Tuning a minibinder against a snake phospholipase

The surface this binder covers on acidic phospholipase A2 2, from Tropidechis carinatus, spans the enzyme's N-terminal helix, a nearby helical stretch and a loop bearing methionine and tyrosines. Greasy and aromatic side chains lie among polar ones. The binder is a helical miniprotein of 70 residues that faces this patch with its first two helices.

Target sequence: NLYQFGNMIQCANHGRRPTRHYMDYGCYCGKGGSGTPVDELDRCCQTHDDCYGEAEKLPACNYMMSGPYYNTYSYECNDGELTCKDNNDECKAFICNCDRTAAICFARAPYNDANWNIDTKTRC

Starting binder: NILTFEQALIVISKMMIDYKMEYGGDPDSPVLTDEDFERLKALIIERGINNREDAKKLFEEFVRKKKAAQ

Predicted complex (target, then binder):
């Protein structure tokens, strides 16, 4: 779920950058998207958005509250290392991996303050 | 509908993360968990919360009630 993803972001970056900095960035981070991603971080968000789109199409994700924003999976954070646990059903495992991959991607990508809160109507 | 519900969940998730960072070491403040997120999600649906302001009010009420139950 979204709270778990937010916690994964904090895990991967060791709390160095608040999750809110990723909630309105570029064309894809925090608000769905269109256009060409503006940088590497925005590409992480585009990939994550696409991953959620795939989860919504999975036959295994066809039960009540199985959507990627709501479905609660099992994961752990150990000293900045994220693990999706083996006790997840197929749907939860897929969503957990979407979030884990994105959190790691966010931690590695350069953050450009100029790409925070851009006008997506004109630039995307 | 789904956009408004998703926006409320985004607000709640951000508030829970910020709460943990600010109050995570405070013994007088309740610890918020994945179960609490599930309860907040259920309350958003049950009450038909569809905007950021009402989501903030729900979160603040939830924390106050949890603190009172300590």
């Amino acid at each position: 779920n979204l709270y778990q993803f937010g916690n994964m972001i904090q895990c991967a970056n060791h709390g160095r950058r608040p999750t809110r900095h990723y909630m309105d960035y570029g064309c894809y981070c925090g608000k769905g998207g269109s256009g060409t991603p503006v940088d590497e971080l925005d590409r992480c968000c585009q990939t994550h958005d696409d991953c959620y789109g795939e989860a919504e199409k999975l036959p295994a994700c066809n039960y009540m509250m199985s959507g990627p924003y709501y479905n609660t999976y099992s994961y752990e954070c150990n000293d900045g290392e994220l693990t999706c646990k083996d006790n997840n059903d197929e749907c939860k495992a897929f969503i957990c991996n979407c979030d884990r991959t994105a959190a790691i991607c966010f931690a590695r990508a350069p953050y450009n303050d100029a790409n925070w809160n851009i006008d997506t109507k004109t630039r995307c | 509908n789904i956009l408004t519900f998703e926006q409320a969940l985004i607000v709640i998730s951000k508030m829970m993360i910020d709460y943990k960072m600010e109050y995570g070491g405070d013994p007088d403040s309740p610890v918020l968990t994945d179960e609490d997120f599930e309860r907040l999600k259920a309350l958003i649906i049950e009450r038909g919360i569809n905007n950021r302001e009402d989501a903030k009010k729900l979160f603040e009420e939830f924390v106050r009630k949890k603190k009172a139950a300590q």

The structures here are modeled, so every effect on binding is a prediction and none is a measurement. A script picks the mutations, all in the binder, and each mutant is compared with its parent, the best design so far.

Leu32, in a binder loop, only grazes target Tyr3. Is binding increased, decreased or unchanged by Leu32Tyr? Decreased, by prediction, so the parent stays. The mutant cannot be placed reliably on the target, which leaves the cause open, though the loop may lack room for a ring.

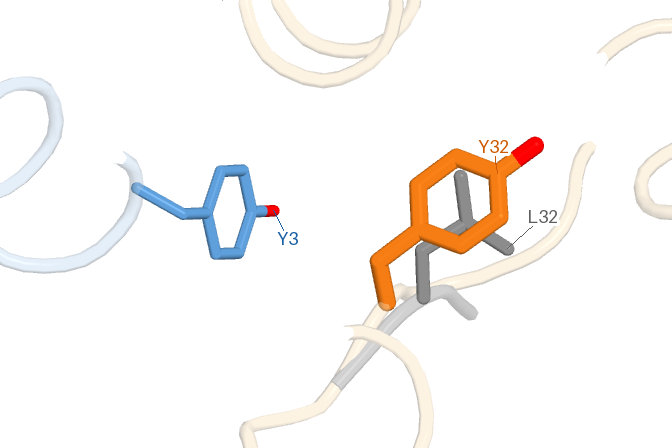
Leu32Tyr beside target Tyr3, with the old side chain gray, the new one orange and the target blue. Here and below, any dashes link polar atoms that lie close in one sampled model; the text follows the consensus of the predictions, so the two can differ.

Phe5, in the binder's first helix, brushes target Met65 and Tyr70, while Ile45, in the second, rests on that methionine. Would Phe5Leu + Ile45Phe raise or lower binding? Neither, most likely: predicted binding is about level, and the parent is kept. The binding geometry is too uncertain to interpret.

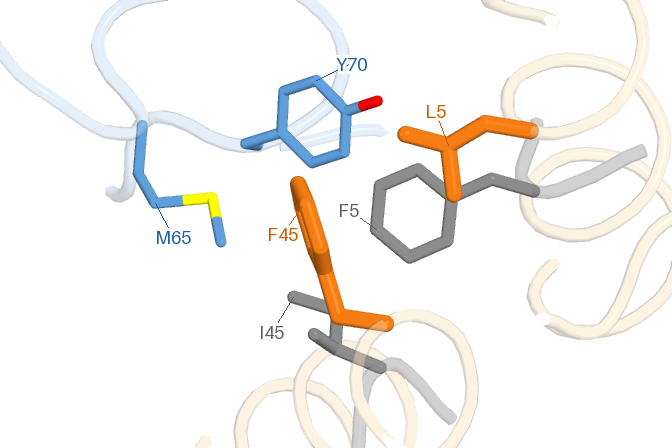
Phe5Leu + Ile45Phe near target Met65 and Tyr70.

Ile17 in the first helix lies against target Tyr3 and Gly6, loop residue Thr33 skims that tyrosine, and Phe37 in the second helix meets target Asn1 and Tyr3. Should Ile17Thr + Thr33Trp + Phe37Val go forward? No; it is predicted to undermine binding. No dependable arrangement emerges, but shrinking two hydrophobic side chains could strip packing from target Tyr3.

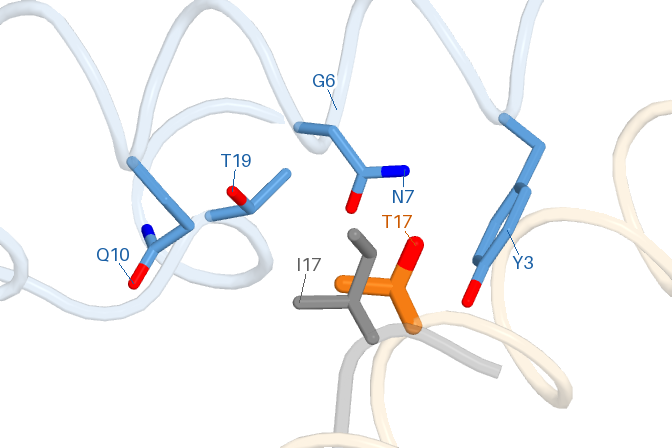
Ile17Thr among target Tyr3, Gly6, Asn7, Gln10 and Thr19.

Glu6, in the first helix, leans on target Tyr69. Does Glu6Leu reduce the binder's hold? No, the predicted hold is about the same, and the parent stays. The mutant's placement is unsure, but the result suggests that this negative charge is dispensable.

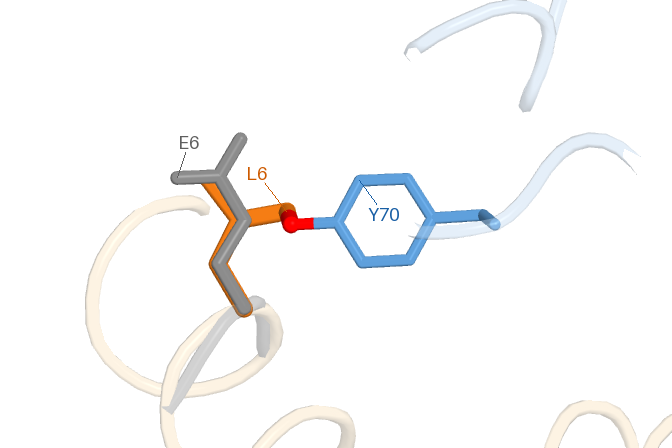
Glu6Leu near target Tyr70, with the old binder laid onto the new pose.

Asp18, further along that helix, forms a salt bridge with target Arg20. Gain, loss or no change from Asp18Asn? No real change is predicted, so it is set aside. The neutral asparagine still touches the arginine, and binder Lys14 gains hydrogen bonds to the backbone of target Met23 and Gly30, perhaps offsetting the lost charge pair.

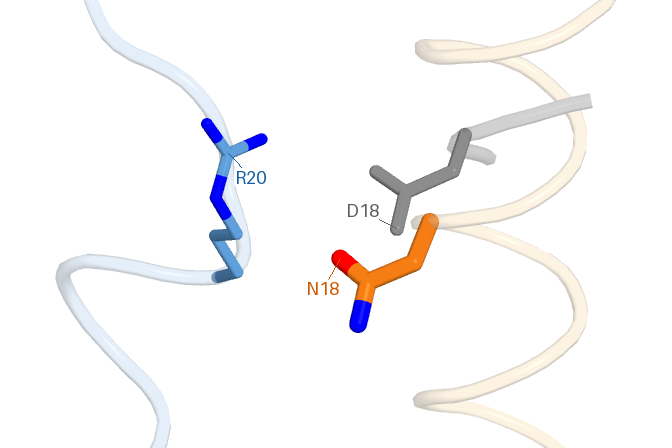
Asp18Asn beside target Arg20.

Met21, late in the first helix, hardly reaches target Gln10. Does Met21Asp leave binding increased, decreased or unchanged? Greatly increased, by prediction, and this mutant becomes the parent. Asp21 settles against target Pro18 and hydrogen-bonds to the backbone of target Thr19. Backbone NH groups are often exposed where a helix begins, which probably makes this a good home for a carboxylate. Binder Lys20 also gains a hydrogen bond to target Gln10.

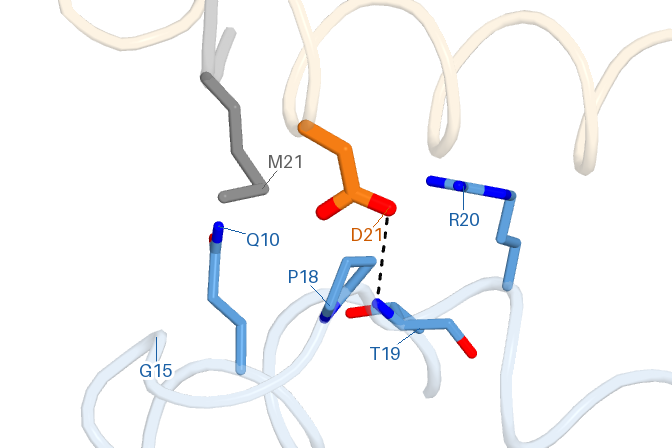
Met21Asp with target Gln10, Pro18, Thr19 and Arg20.

Binder Leu32 now lies against target Tyr3 and makes a backbone hydrogen bond to it, while binder Phe37 still meets target Asn1 and Tyr3. Would Leu32Tyr + Phe37Asn raise or lower binding? Lower it sharply, the prediction says, so the pair is dropped. There is no trustworthy structure to inspect. Leu32Tyr is unfavorable alone, and trading a phenyl ring for a small amide may add to the damage.

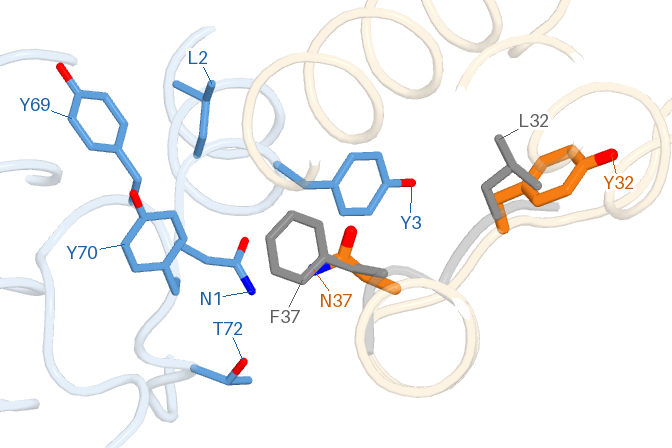
Leu32Tyr + Phe37Asn around target Asn1, Tyr3 and Tyr70.

Binder Phe5 presses on target Met65 and Tyr70, whereas binder Met15 has no lasting contact. Should Phe5Leu + Met15Tyr be carried forward? Yes; it slightly boosts predicted binding and becomes the parent. Leu5 keeps only the methionine contact, and Tyr15 stays off the target. Binder Phe37 moves from target Tyr3 to Tyr70, and binder Lys41 picks up target Met65. This repacking may help, but neither mutation can be credited alone.

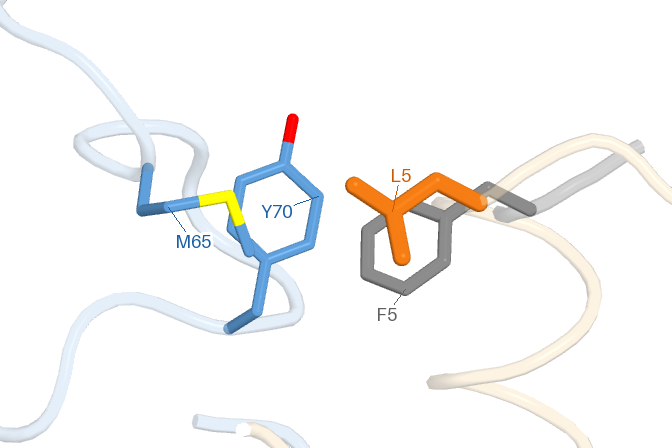
Phe5Leu beside target Met65 and Tyr70.

Ser13, midway along the first helix, touches target Leu2, while binder Gln7 and Phe62 make no steady contact. Does Gln7Glu + Ser13Leu + Phe62His loosen the hold? No, the predicted hold becomes far firmer, and all three pass into the new parent. Leu13 nestles among target Asn1, Leu2, Tyr3 and Tyr70, while the other two remain off the interface. Filling a largely hydrophobic hollow that serine is too small to occupy is the likeliest explanation, though the leucine is not tested alone.

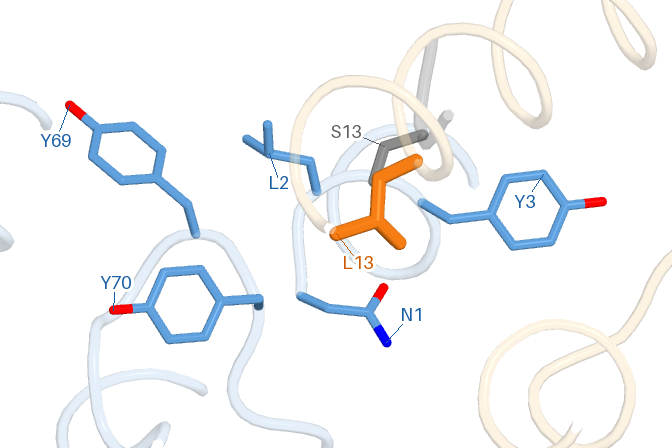
Ser13Leu among target Asn1, Leu2, Tyr3, Tyr69 and Tyr70.

With Leu13 in that hollow, binder Asp21 hydrogen-bonds to the backbone of target Thr19 and Arg20, and binder Glu22 has no regular partner. Gain, loss or no change from Leu13Met + Asp21Glu + Glu22Lys? A large predicted loss, so the parent stands. The binder shifts, Met13 meets target Leu2 and Met23, and Glu21 bonds only to target Thr19. Losing leucine's fit is a plausible cause, although the other mutations could contribute.

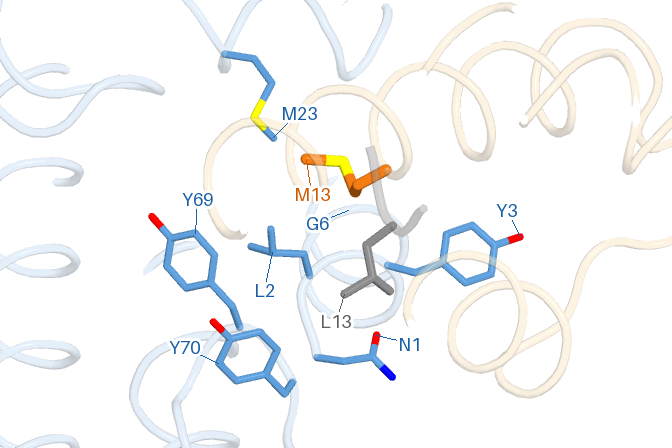
Leu13Met with target Asn1, Leu2, Tyr3, Met23 and Tyr70.

Leu9, in the first helix, covers target Met65 and Tyr70. Binder Ile45 just brushes the methionine, and Glu60, in the third helix, is off the interface. Is binding increased, decreased or unchanged by Leu9Phe + Ile45Lys + Glu60Ile? Essentially unchanged in the prediction, and none is kept. Phe9 retains leucine's partners while binder Leu5 and Lys41 lose target Met65, so the ring may merely redistribute the packing.

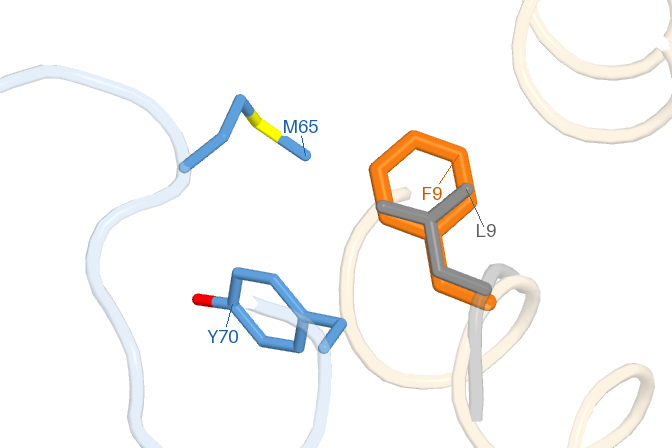
Leu9Phe beside target Met65 and Tyr70.

Binder Leu13 bridges the target's N-terminus and Tyr70, and binder Met16, a turn away, rests on target Tyr3. Would Leu13Thr + Met16Val raise or lower binding? It is expected to lower it greatly, and the parent stays. Thr13 reaches only target Leu2, though Val16 keeps target Tyr3. Both replacements are shorter and branch close to the backbone, which probably fills the space poorly and suits a helix less well.

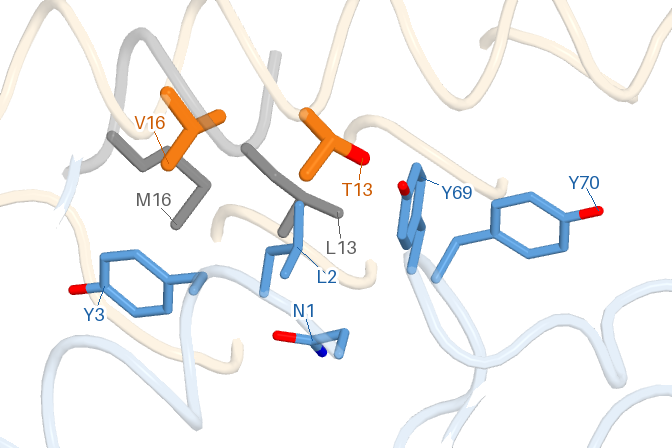
Leu13Thr + Met16Val near target Asn1, Leu2, Tyr3 and Tyr70.

Gly48 sits in a binder loop with no steady target contact. Should Gly48Lys go into the next design? It is optional; predicted binding seems unaffected, and glycine stays. The lysine finds no partner either, as might be expected away from the interface.

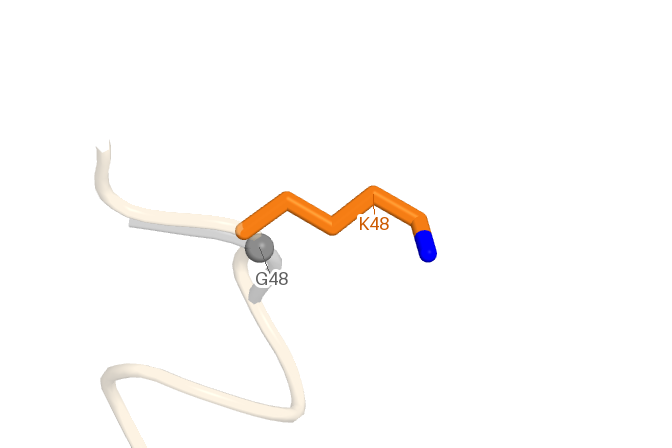
Gly48Lys, with no target residue near enough to draw.

Binder Glu6 now touches target Tyr70, and binder Leu9 touches both that ring and target Met65. Does Glu6Met + Leu9Tyr weaken the hold? No, the modeled hold is much the same, and the parent is retained. Met6 contacts both target residues while Tyr9 keeps only the methionine, so one position may be compensating for the other.

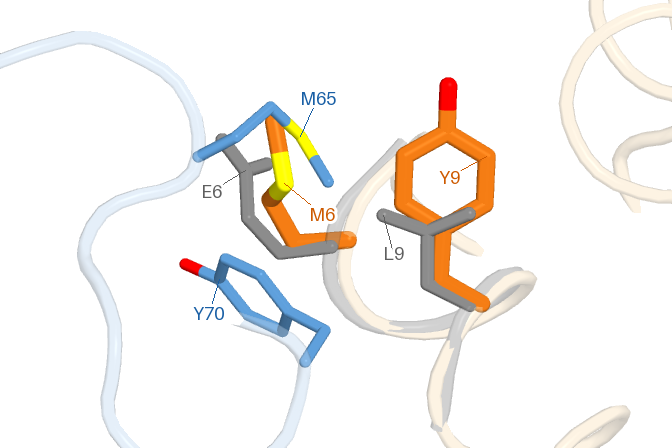
Glu6Met + Leu9Tyr beside target Met65 and Tyr70.

Along the first helix, Glu6 meets target Tyr70, Leu13 fills the hollow, and Asp21 bonds to the target backbone. Gain, loss or no change from Glu6Ile + Leu13Val + Asp21Trp? A heavy predicted loss, and the mutant is discarded. The binder repositions, with Ile6 on target Tyr69 and Val13 reaching only target Leu2 and Tyr3. Trp21 spreads over target Gln10, Gly15, Arg17 and Pro18 without the aspartate's hydrogen bonds. Its bulk apparently cannot make up for those bonds and the thinner packing in the hollow.

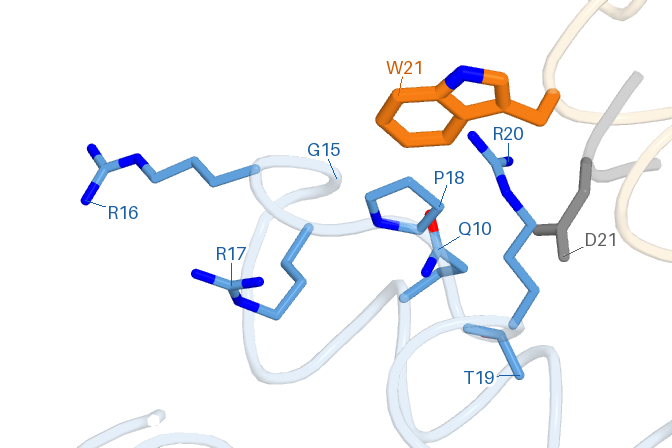
Asp21Trp with target Gln10, Gly15, Arg17, Pro18 and Thr19.

Binder Leu9 lies on target Met65 and Tyr70, and binder Met16 on target Tyr3. Does Leu9Met + Met16Leu increase binding, decrease it or leave it unchanged? A steep decrease is predicted, so the parent stays. No reliable complex is available to explain it. Since position 9 accepts aromatic rings in other mutants, suspicion leans toward the loss of the long, flexible Met16.

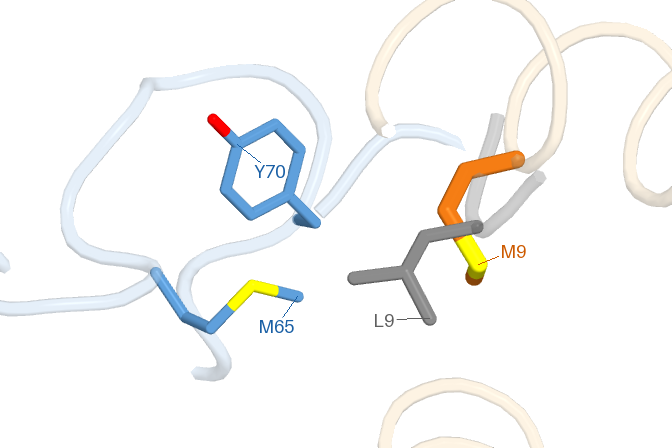
Leu9Met near target Met65 and Tyr70.

Binder Ile17 contacts target Leu2, Tyr3 and Thr19, while Asp34, in the second helix, hydrogen-bonds to target Gln4, and binder Glu6 touches target Tyr70. Would Glu6Phe + Ile17Trp + Asp34Ser raise or lower binding? Lower it by a wide margin, according to the prediction, so none is adopted. Phe6 adds target Met65, Trp17 extends to target Gly6 and Gln10, and Ser34 lacks the hydrogen bond. Binder Leu13 loses target Leu2, Tyr3 and Tyr70, hinting that the tryptophan pries it from the hollow.

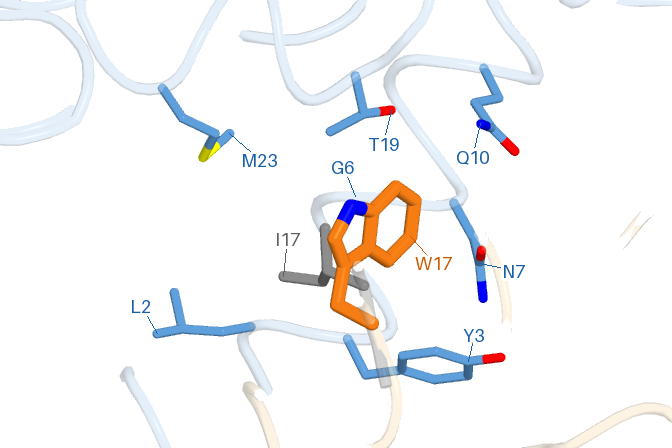
Ile17Trp among target Leu2, Tyr3, Gly6, Gln10 and Thr19.

Binder Asp21 sits against target Pro18 and Thr19 and bonds to the backbone of target Thr19 and Arg20. Should Asp21Glu be taken forward alone? It is optional; predicted binding hardly moves, and aspartate stays. Glu21 preserves the backbone bonds and adds a salt bridge to target Arg20, while binder Leu13 and Ile17 lose some packing. The carboxylate seems to matter more than its reach, which points to Leu13Met or Glu22Lys in the earlier triple mutant.

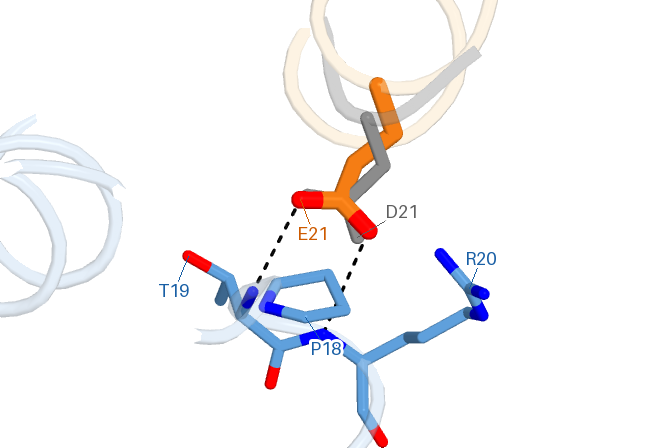
Asp21Glu beside target Pro18, Thr19 and Arg20.

Binder Lys20 lies along target Tyr3 and hydrogen-bonds to target Asn7, and binder Phe37 rests on target Tyr70. Does Lys20Tyr + Phe37Leu reduce the hold? Yes, the predicted hold is greatly reduced, and the parent remains. Tyr20 instead touches target Gln10, Leu37 meets target Asn1, and binder Leu13 loses target Asn1 and Tyr3. The missing hydrogen bond and the looser central packing may both contribute.

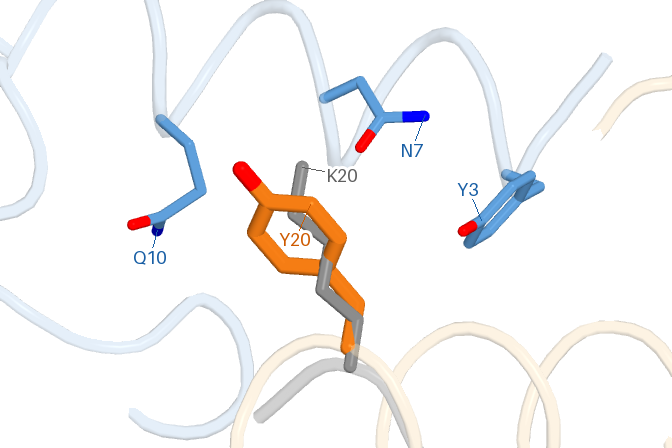
Lys20Tyr with target Tyr3, Asn7 and Gln10.

The best design overall carries Phe5Leu + Gln7Glu + Ser13Leu + Met15Tyr + Met21Asp + Phe62His. It is predicted to bind far better than the starting binder, and its interface is modeled with confidence.

Final binder: NILTLEEALIVILKYMIDYKDEYGGDPDSPVLTDEDFERLKALIIERGINNREDAKKLFEEHVRKKKAAQ

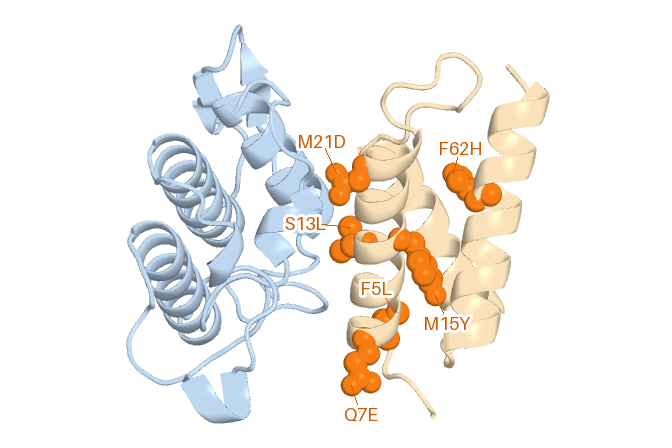
The final complex, with the target pale blue, the binder pale orange and side chains that differ from the start as orange spheres.

Against this target, the predictions favor two anchors on the binder's first helix. One is an aspartate or glutamate at position 21, accepting hydrogen bonds from the backbone of target Thr19 and Arg20. The other is leucine at position 13, between the target's N-terminal residues and Tyr70. Single mutations support the first. The second is an inference, since designs with serine, threonine, valine or methionine there fare far worse but also differ elsewhere.

Around these anchors, the predictions favor keeping the binder's hydrophobic Met16, Ile17 and Leu32 by target Tyr3 and its aromatic Phe37 on target Tyr70. The polar binder residues Lys20, Asp34 and Glu38 supply hydrogen bonds to target Asn7, Gln4 and Thr72, respectively. Binder positions 5, 6 and 9, facing target Met65 and Tyr70, look more forgiving and accept several sizeable side chains. The predictions argue against tyrosine at binder position 32 and, on the evidence of combined mutations, against bulky rings at 17, 20 or 21 and shorter side chains at 13, 16, 17 or 37.